Side-chain replacements in an antibody Fv against a Thiomonas protein

The target was a putative bacteriophage related protein from unclassified Thiomonas.

Target sequence: MQHQTAHTDPRALLRKSQIIGGAGQQPLLPIKNTTFYALIQAGKFPAPKKIGRSSFWPAAEVFAAIEKLTAEG

Starting Fv, numbered sequentially along each chain: VH: QVQLQQPGAELVRPGASVKLSCKASGYTVLAVNYNWFKQRPDQGLEWIGRIFLLSGSVHYNQKFKDKAILTVDRSSSTAYMQLSSLTSEDSAVYYCTRSYYDIDKKRLTGYWGQGTSVTVSS VL: DVVMTQTPLSLPVSLGDQASISCRSSQTLLDSDGNNYLHWYLQKPGQSPKLLIYKASNRASGVPDRFSGSGSGTDFTLKISRVEAEDLGVYFCSQNLNGTVTFGGGTKLEIK

Predicted structure:
């Protein structure tokens, strides 16, 4: 199965499924749901912005957090 | 298994520029960092810089910021390094590396290309 | 700049001996997350370096258990419990704590 192109606009608002995957989307950071929320609680990933009942993450903050989390060597 | 493909050798003239490639084969994720290193035959390793494939964010060793330009092509999972104003001091083997830290497994995997030997001669 | 100092520069051994290589950094490599950002590589003749140990004490995939890393802060050691012929080459330590990378000068492990 070919992967879809990930969203790269730093001004976009991303949903969780665009970050860790879901509904056939290619994840930016392929981690478990429980790991994702543990990182937020530990301050290692940005907390969501609430718009109505939905959670979103600014893409620029997501990219910076992922870079830091994966820069190991 | 991911492999990094680098050209084996480049012969260039002083004052010229060269663009070195580092192509990841097979399936790759975007959340990876590419690092570039310089090694002369009788010397240790020097870090040139790092580029994050997803965003194109670059961090340079201060020594190389006016010598090297790092870029990526996300669609082909290829990292590039352009070296400019070449002198004999730039003759070296240049390695690219790609590393991935699996947060769930707490495991680092790292791949080194075989290196490109750049020879600067008149 | 974080300066990495390796000793010895050359380490002659007999096969089966224990070998010990020291790496000292000019600044602590222990981060607030409890990890030491110190890594060990082996470069065999004609090959690219290969990762042996990451974060001071974790063996990379496929690395035999005769390799072990220890230390914290500024002082680190790589030990080989029983040197085999395939272990010969140049060993490098490196650090990447603050987003920059520096290497030690290398230790050549060779047969006496």
């Amino acid at each position: 199965m070919q992967h879809q192109t990930a969203h790269t606009d730093p001004r976009a608002l991303l949903r969780k499924s665009q970050i860790i995957g879901g509904a056939g989307q290619q994840p930016l950071l392929p981690i478990k749901n429980t790991t994702f929320y543990a990182l937020i609680q530990a301050g290692k990933f940005p907390a969501p912005k609430k718009i109505g009942r939905s959670s979103f993450w600014p893409a620029a903050e997501v990219f910076a957090a992922i870079e830091k989390l994966t820069a190991e060597g | 298994q991911v492999q990094l493909q680098q050209p084996g050798a480049e012969l260039v003239r002083p004052g010229a520029s060269v663009k070195l490639s580092c192509k990841a084969s097979g399936y790759t994720v975007l959340a990876v960092n590419y690092n570039w290193f310089k090694q002369r035959p009788d010397q240790g390793l020097e870090w040139i810089g790092r580029i994050f494939l997803l965003s194109g964010s670059v961090h340079y060793n201060q020594k190389f910021k006016d010598k090297a330009i790092l870029t990526v092509d996300r669609s082909s999972s290829t990292a590039y390094m352009q070296l400019s104003s070449l002198t004999s001091e730039d003759s070296a083997v240049y390695y690219c590396t790609r590393s991935y830290y699996d947060i769930d497994k707490k495991r680092l995997t790292g791949y080194w290309g075989q290196g490109t030997s750049v020879t600067v001669s008149s | 700049d974080v300066v990495m100092t390796q000793t010895p520069l050359s380490l002659p051994v007999s096969l089966g001996d224990q070998a010990s290589i020291s790496c000292r950094s000019s600044q602590t490599l222990l981060d607030s997350d409890g990890n030491n950002y110190l890594h060990w590589y082996l470069q065999k003749p004609g090959q690219s370096p290969k990762l042996l140990i990451y974060k001071a004490s974790n063996r990379a995939s496929g690395v035999p258990d005769r390799f072990s890393g220890s230390g914290s802060g500024t002082d680190f050691t790589l030990k080989i419990s029983r040197v085999e012929a395939e272990d010969l080459g140049v060993y490098f330590c490196s650090q990447n704590l603050n987003g920059t990378v520096t290497f030690g000068g290398g230790t050549k492990l060779e047969i006496k």

Every structure and outcome below reflects how a prediction model saw the interface, and none was measured in a laboratory.

The first trial, heavy-chain A31P/I103Y, outperformed the starting design in silico. In CDR-H1, Ala31 had only grazed the target, whereas Pro31 rested against target Leu28. In CDR-H3, Ile103 had lain against target Leu29, Ile31 and Leu69; the longer tyrosine reached Leu39, kept Leu69 and hydrogen-bonded to its backbone. The gain could not be divided between the replacements, and both passed into the incumbent, the best design so far.

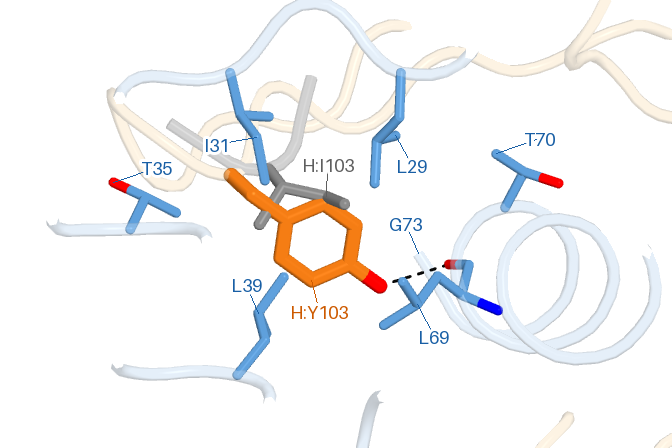
Heavy-chain I103Y, with the old side chain gray, the new one orange and target residues, including Ile31, Leu39 and Leu69, blue. These views use one predicted model apiece and draw its polar contacts as dashes; the discussion ignores those that don't recur across predictions.

In the second trial, heavy-chain F52G was predicted to be strongly deleterious. The ring of Phe52, in CDR-H2, had covered target Ile66 and Glu67, and glycine made no lasting contact. The pose shifted, and heavy-chain Ser57 and His59 lost their hydrogen bonds to target Glu67, suggesting that the ring also helped position its neighbors.

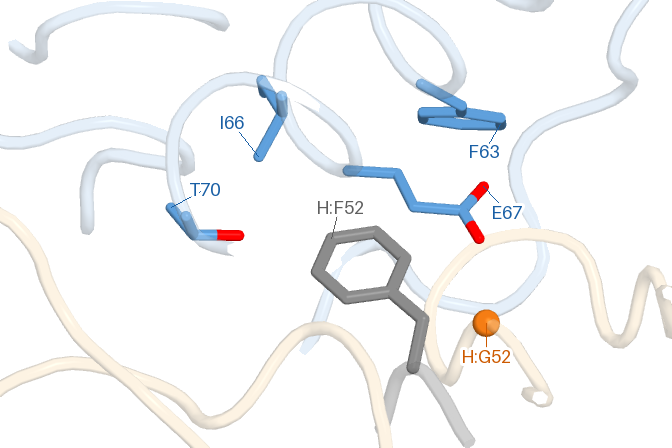
Heavy-chain F52G beside target Phe63, Ile66, Glu67 and Thr70.

The third trial combined heavy-chain Y103V with light-chain N35D and was inferior to the incumbent by the score. Valine lost the tyrosine's hold on target Leu39 and Leu69, while Asp35 in CDR-L1 merely brushed target Lys44, and the Fv adopted a different pose. Valine was probably too short for this site, although the light-chain replacement may have contributed.

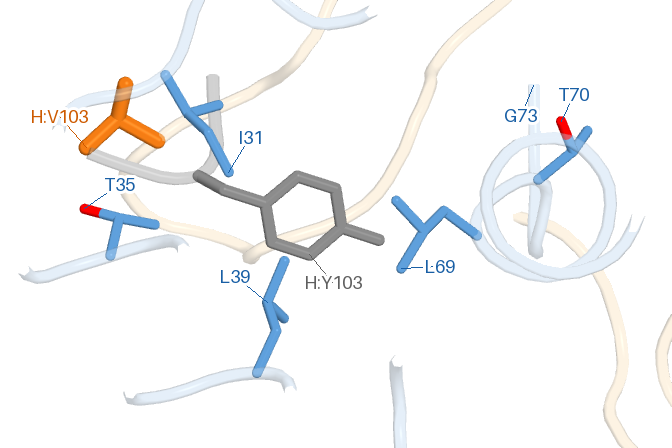
Heavy-chain Y103V near target Ile31, Leu39 and Leu69.

Heavy-chain F52L, the fourth trial, underperformed the incumbent by a wide margin in silico. The variant could not be placed reliably on the target, so its contacts were unknown. Since leucine is also nonpolar, hydrophobicity alone seemed insufficient beside target Ile66 and Glu67.

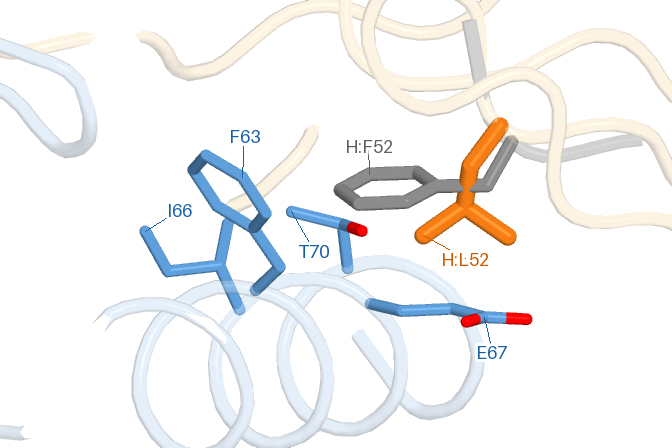
Heavy-chain F52L, laid onto the incumbent's pose, beside target Ile66 and Glu67.

Predicted affinity was lower in the fifth trial, heavy-chain D104E. Asp104 in CDR-H3 had lain against target Ile31 and Lys32, hydrogen-bonding to the Lys32 backbone and to Thr35. Glutamate did all the same things, so the contacts did not explain the loss. Its longer, more flexible side chain may have been costlier to hold in place.

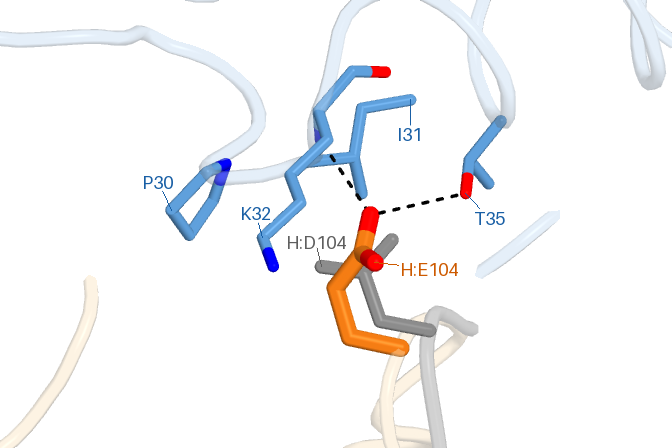
Heavy-chain D104E with target Pro30, Ile31, Lys32 and Thr35.

The sixth trial, heavy-chain L54T with light-chain D33N, was predicted to be very harmful. Leu54 in CDR-H2 had spanned target Leu28 and Phe63, but the smaller, more polar threonine kept only Phe63. In CDR-L1, neutral Asn33 gave up the salt bridge that aspartate had made with target Lys44. Hydrogen bonds elsewhere were also rearranged, and either replacement could have caused the decline.

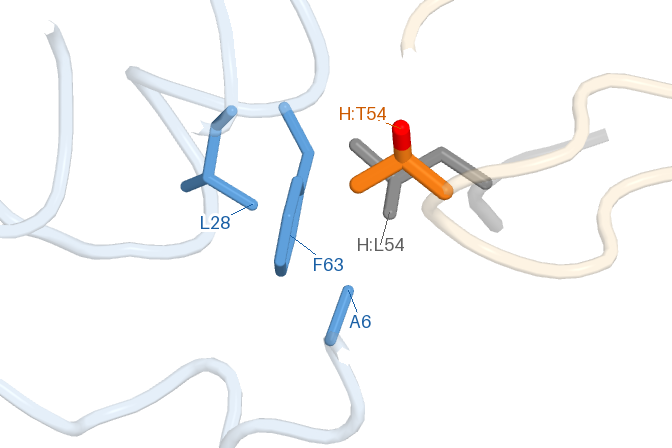
Heavy-chain L54T near target Ala6, Leu28 and Phe63.

The seventh trial paired heavy-chain F52Y with light-chain D31F and was predicted to be neutral, so the incumbent stayed. In a shifted pose, Tyr52 kept target Glu67 and exchanged Ile66 for Thr70 and Ala71. Phe31 in CDR-L1 lost a salt bridge to target Lys44 but also removed a negative charge from near target Glu72. Set beside glycine and leucine, tyrosine suggested that heavy-chain position 52 needed an aromatic ring, although the paired effects may have offset each other.

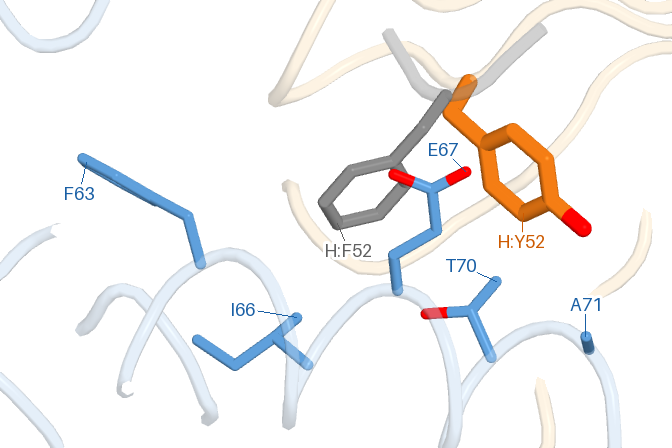
Heavy-chain F52Y beside target Ile66, Glu67, Thr70 and Ala71.

Light-chain D33W/Y37E, the eighth trial, was about level with the incumbent by the score and was not kept. Trp33 traded the salt bridge with target Lys44 for packing against Leu39, Ala42 and Lys44. Tyr37 had hydrogen-bonded to target Lys44 and leaned on Glu72, which its glutamate successor scarcely reached. The broad tryptophan surface may have compensated for the lost polar contacts.

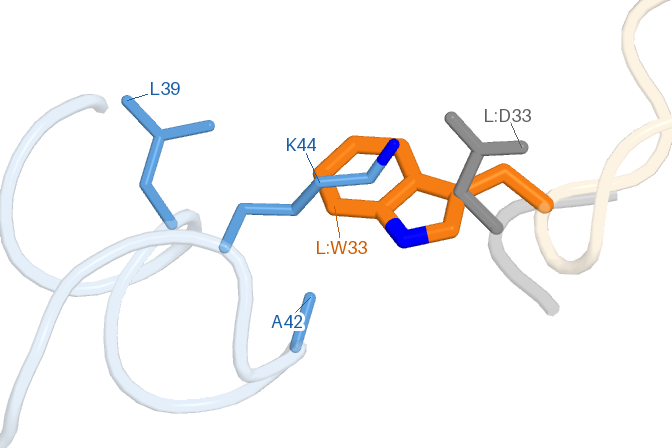
Light-chain D33W with target Leu39, Ala42 and Lys44.

In the ninth trial, heavy-chain Y101T gave much lower predicted affinity. Tyr101 in CDR-H3 had touched the target's terminal Gly73, whereas threonine met target Pro30 in a shifted pose. Despite some new contacts, heavy-chain Asn33 and His59 lost their hydrogen bonds to target Thr70 and Glu67, respectively. The large ring had probably helped keep the Fv aligned with the end of the target chain.

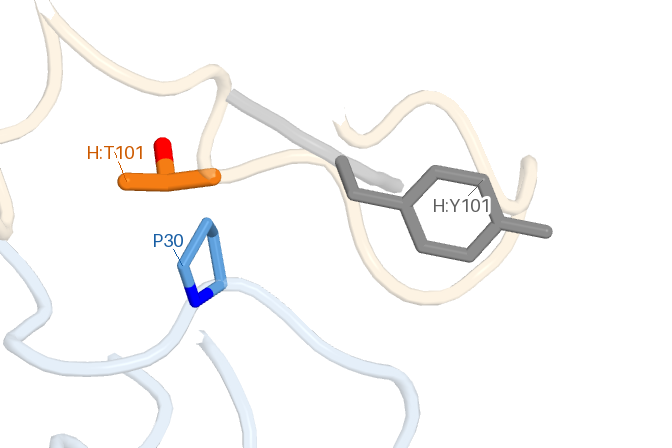
Heavy-chain Y101T near target Pro30, with the incumbent laid onto the new pose.

The tenth trial, heavy-chain S57K/D104P, was far inferior by the score. No dependable pose emerged, leaving only the old contacts as a guide. Ser57 in CDR-H2 had hydrogen-bonded to target Glu67, and lysine, despite its complementary charge, may have been too long. Proline lacks the carboxylate that Asp104 had presented to target Lys32 and Thr35, and it also constrains the backbone. Neither replacement could be blamed alone.

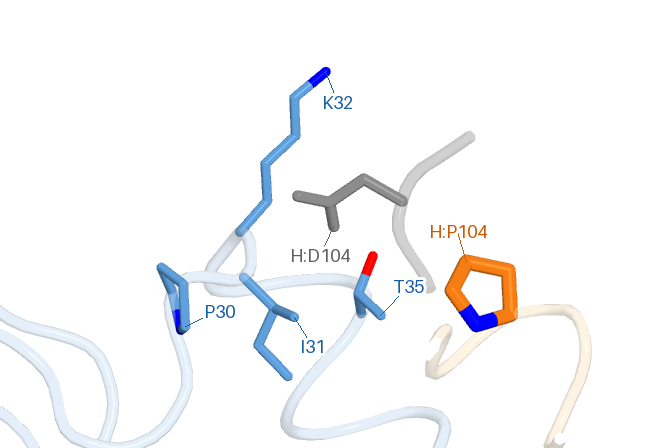
Heavy-chain D104P, laid onto the incumbent's pose, near target Ile31, Lys32 and Thr35.

Heavy-chain Y103F, the eleventh trial, underperformed in silico. Phenylalanine remained against target Leu69 but touched Ile31 instead of Leu39 and made no hydrogen bond to the Leu69 backbone. Because only a hydroxyl had been removed, this trial isolated its contribution, which presumably came from that bond or from how it oriented the ring.

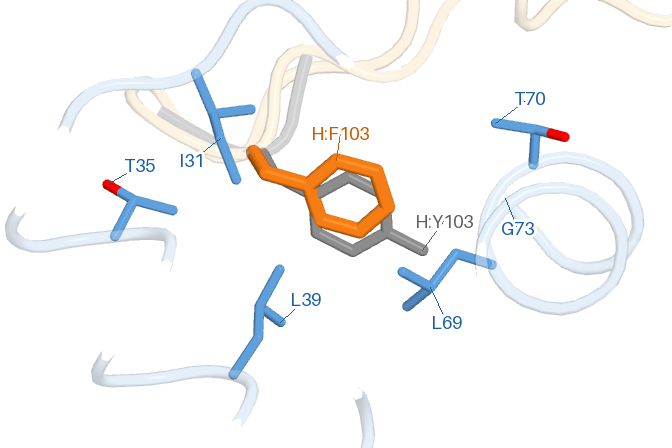
Heavy-chain Y103F among target Ile31, Leu39 and Leu69.

In the twelfth trial, heavy-chain N33H was predicted to be beneficial and entered the incumbent. Asn33 in CDR-H1 had hydrogen-bonded to target Thr70 and the Glu67 backbone while touching Ala71. Histidine preserved these contacts, added a bond to the Ala71 backbone and pressed against Glu67 and Thr70. Its polar ring apparently covered more of this helix without sacrificing hydrogen bonds. The gain came despite the loss of some light-chain contacts with target Lys44.

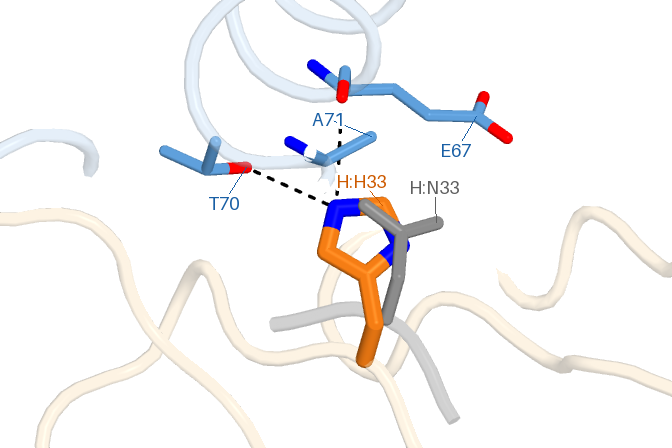
Heavy-chain N33H with target Glu67, Thr70 and Ala71.

The thirteenth trial, heavy-chain V29F, gave higher predicted affinity than this new incumbent and was carried forward. Both side chains, in CDR-H1, lay against target Pro30, but an aromatic face often fits well against a proline ring. Changes elsewhere may also have mattered: target Glu72 gained contact with heavy-chain Tyr101 and a salt bridge with light-chain Lys55, while heavy-chain Leu30 and Pro31 lost contacts with the target loop around Leu28.

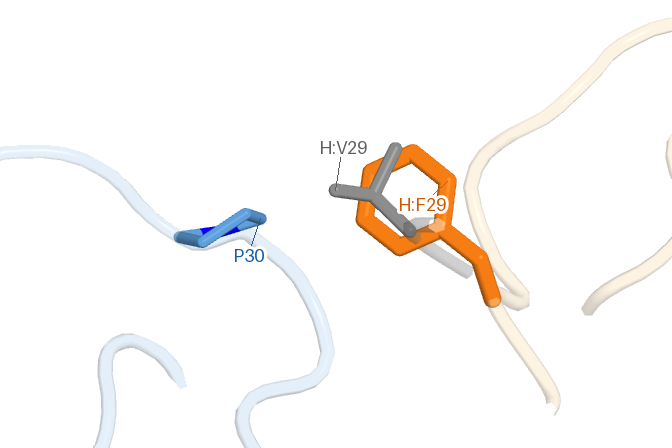
Heavy-chain V29F beside target Pro30.

Heavy-chain Y100W was predicted to be harmful in the fourteenth trial. Tyr100 in CDR-H3 had rested on target Thr70, and tryptophan kept that contact while also reaching Pro30. The contacts thus offered no explanation, though the bulkier ring may have been harder to accommodate.

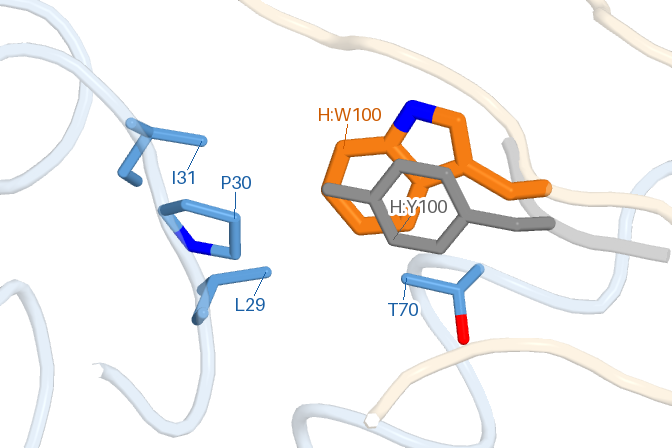
Heavy-chain Y100W near target Leu29, Pro30, Ile31 and Thr70.

The fifteenth trial, heavy-chain Y101F, was predicted to be harmless but brought no gain and was not kept. Phenylalanine retained the backbone-to-backbone hydrogen bond with target Thr70 and the packing against Thr70 and Glu72, and added Gly73, while light-chain Lys55 lost its salt bridge. Together with the threonine result, this suggested that the ring mattered here and the hydroxyl was dispensable.

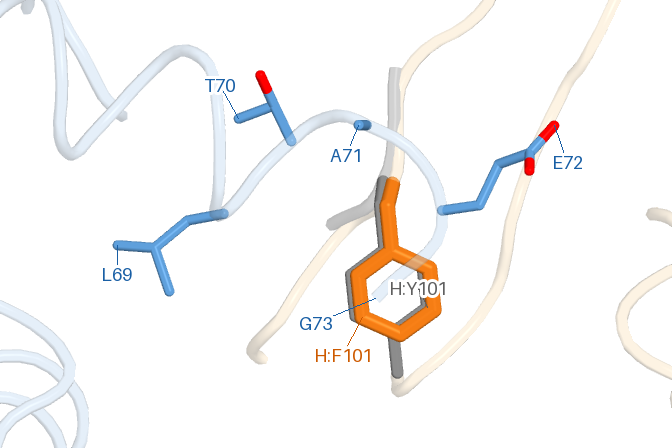
Heavy-chain Y101F beside target Thr70, Glu72 and Gly73.

The best design overall was that of the thirteenth trial, carrying heavy-chain V29F/A31P/N33H/I103Y. It far outperformed the starting design in silico, and its interface was predicted with confidence.

Final sequence: VH: QVQLQQPGAELVRPGASVKLSCKASGYTFLPVHYNWFKQRPDQGLEWIGRIFLLSGSVHYNQKFKDKAILTVDRSSSTAYMQLSSLTSEDSAVYYCTRSYYDYDKKRLTGYWGQGTSVTVSS VL: DVVMTQTPLSLPVSLGDQASISCRSSQTLLDSDGNNYLHWYLQKPGQSPKLLIYKASNRASGVPDRFSGSGSGTDFTLKISRVEAEDLGVYFCSQNLNGTVTFGGGTKLEIK

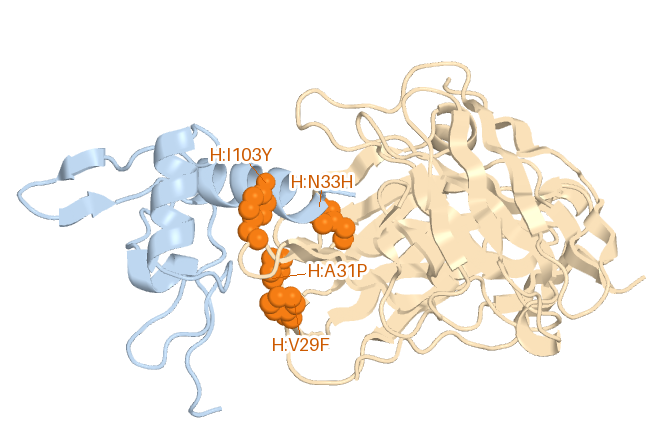
The whole final complex, with the target pale blue, the Fv pale orange and side chains that differ from the start as orange spheres.

Taken together, the predictions favored a binder whose heavy chain gripped the target helix from Phe63 to Ala71. On the heavy chain, this meant histidine at position 33, combining packing with hydrogen bonds to target Glu67 and Thr70, and aromatic rings at positions 52 and 101. Tyrosine was preferred at heavy-chain position 103, against target Leu39 and Leu69, although its hydrogen bond was absent from the final model. Heavy-chain Leu54 supplied nonpolar contact with target Phe63 and Ile66, while heavy-chain Ser57 and His59 hydrogen-bonded to target Glu67 and the heavy-chain Pro31 backbone to target Thr70, but none of these was tested alone.

Along the target loop from Pro30 to Lys32, the predictions favored heavy-chain Phe29 and the short acidic side chain of Asp104. Light-chain contacts with target Lys44 appeared more negotiable. The changes to avoid, as far as the predictions showed, were removing the ring at heavy-chain position 52 or 101, dropping the hydroxyl of Tyr103, lengthening Asp104 and enlarging Tyr100.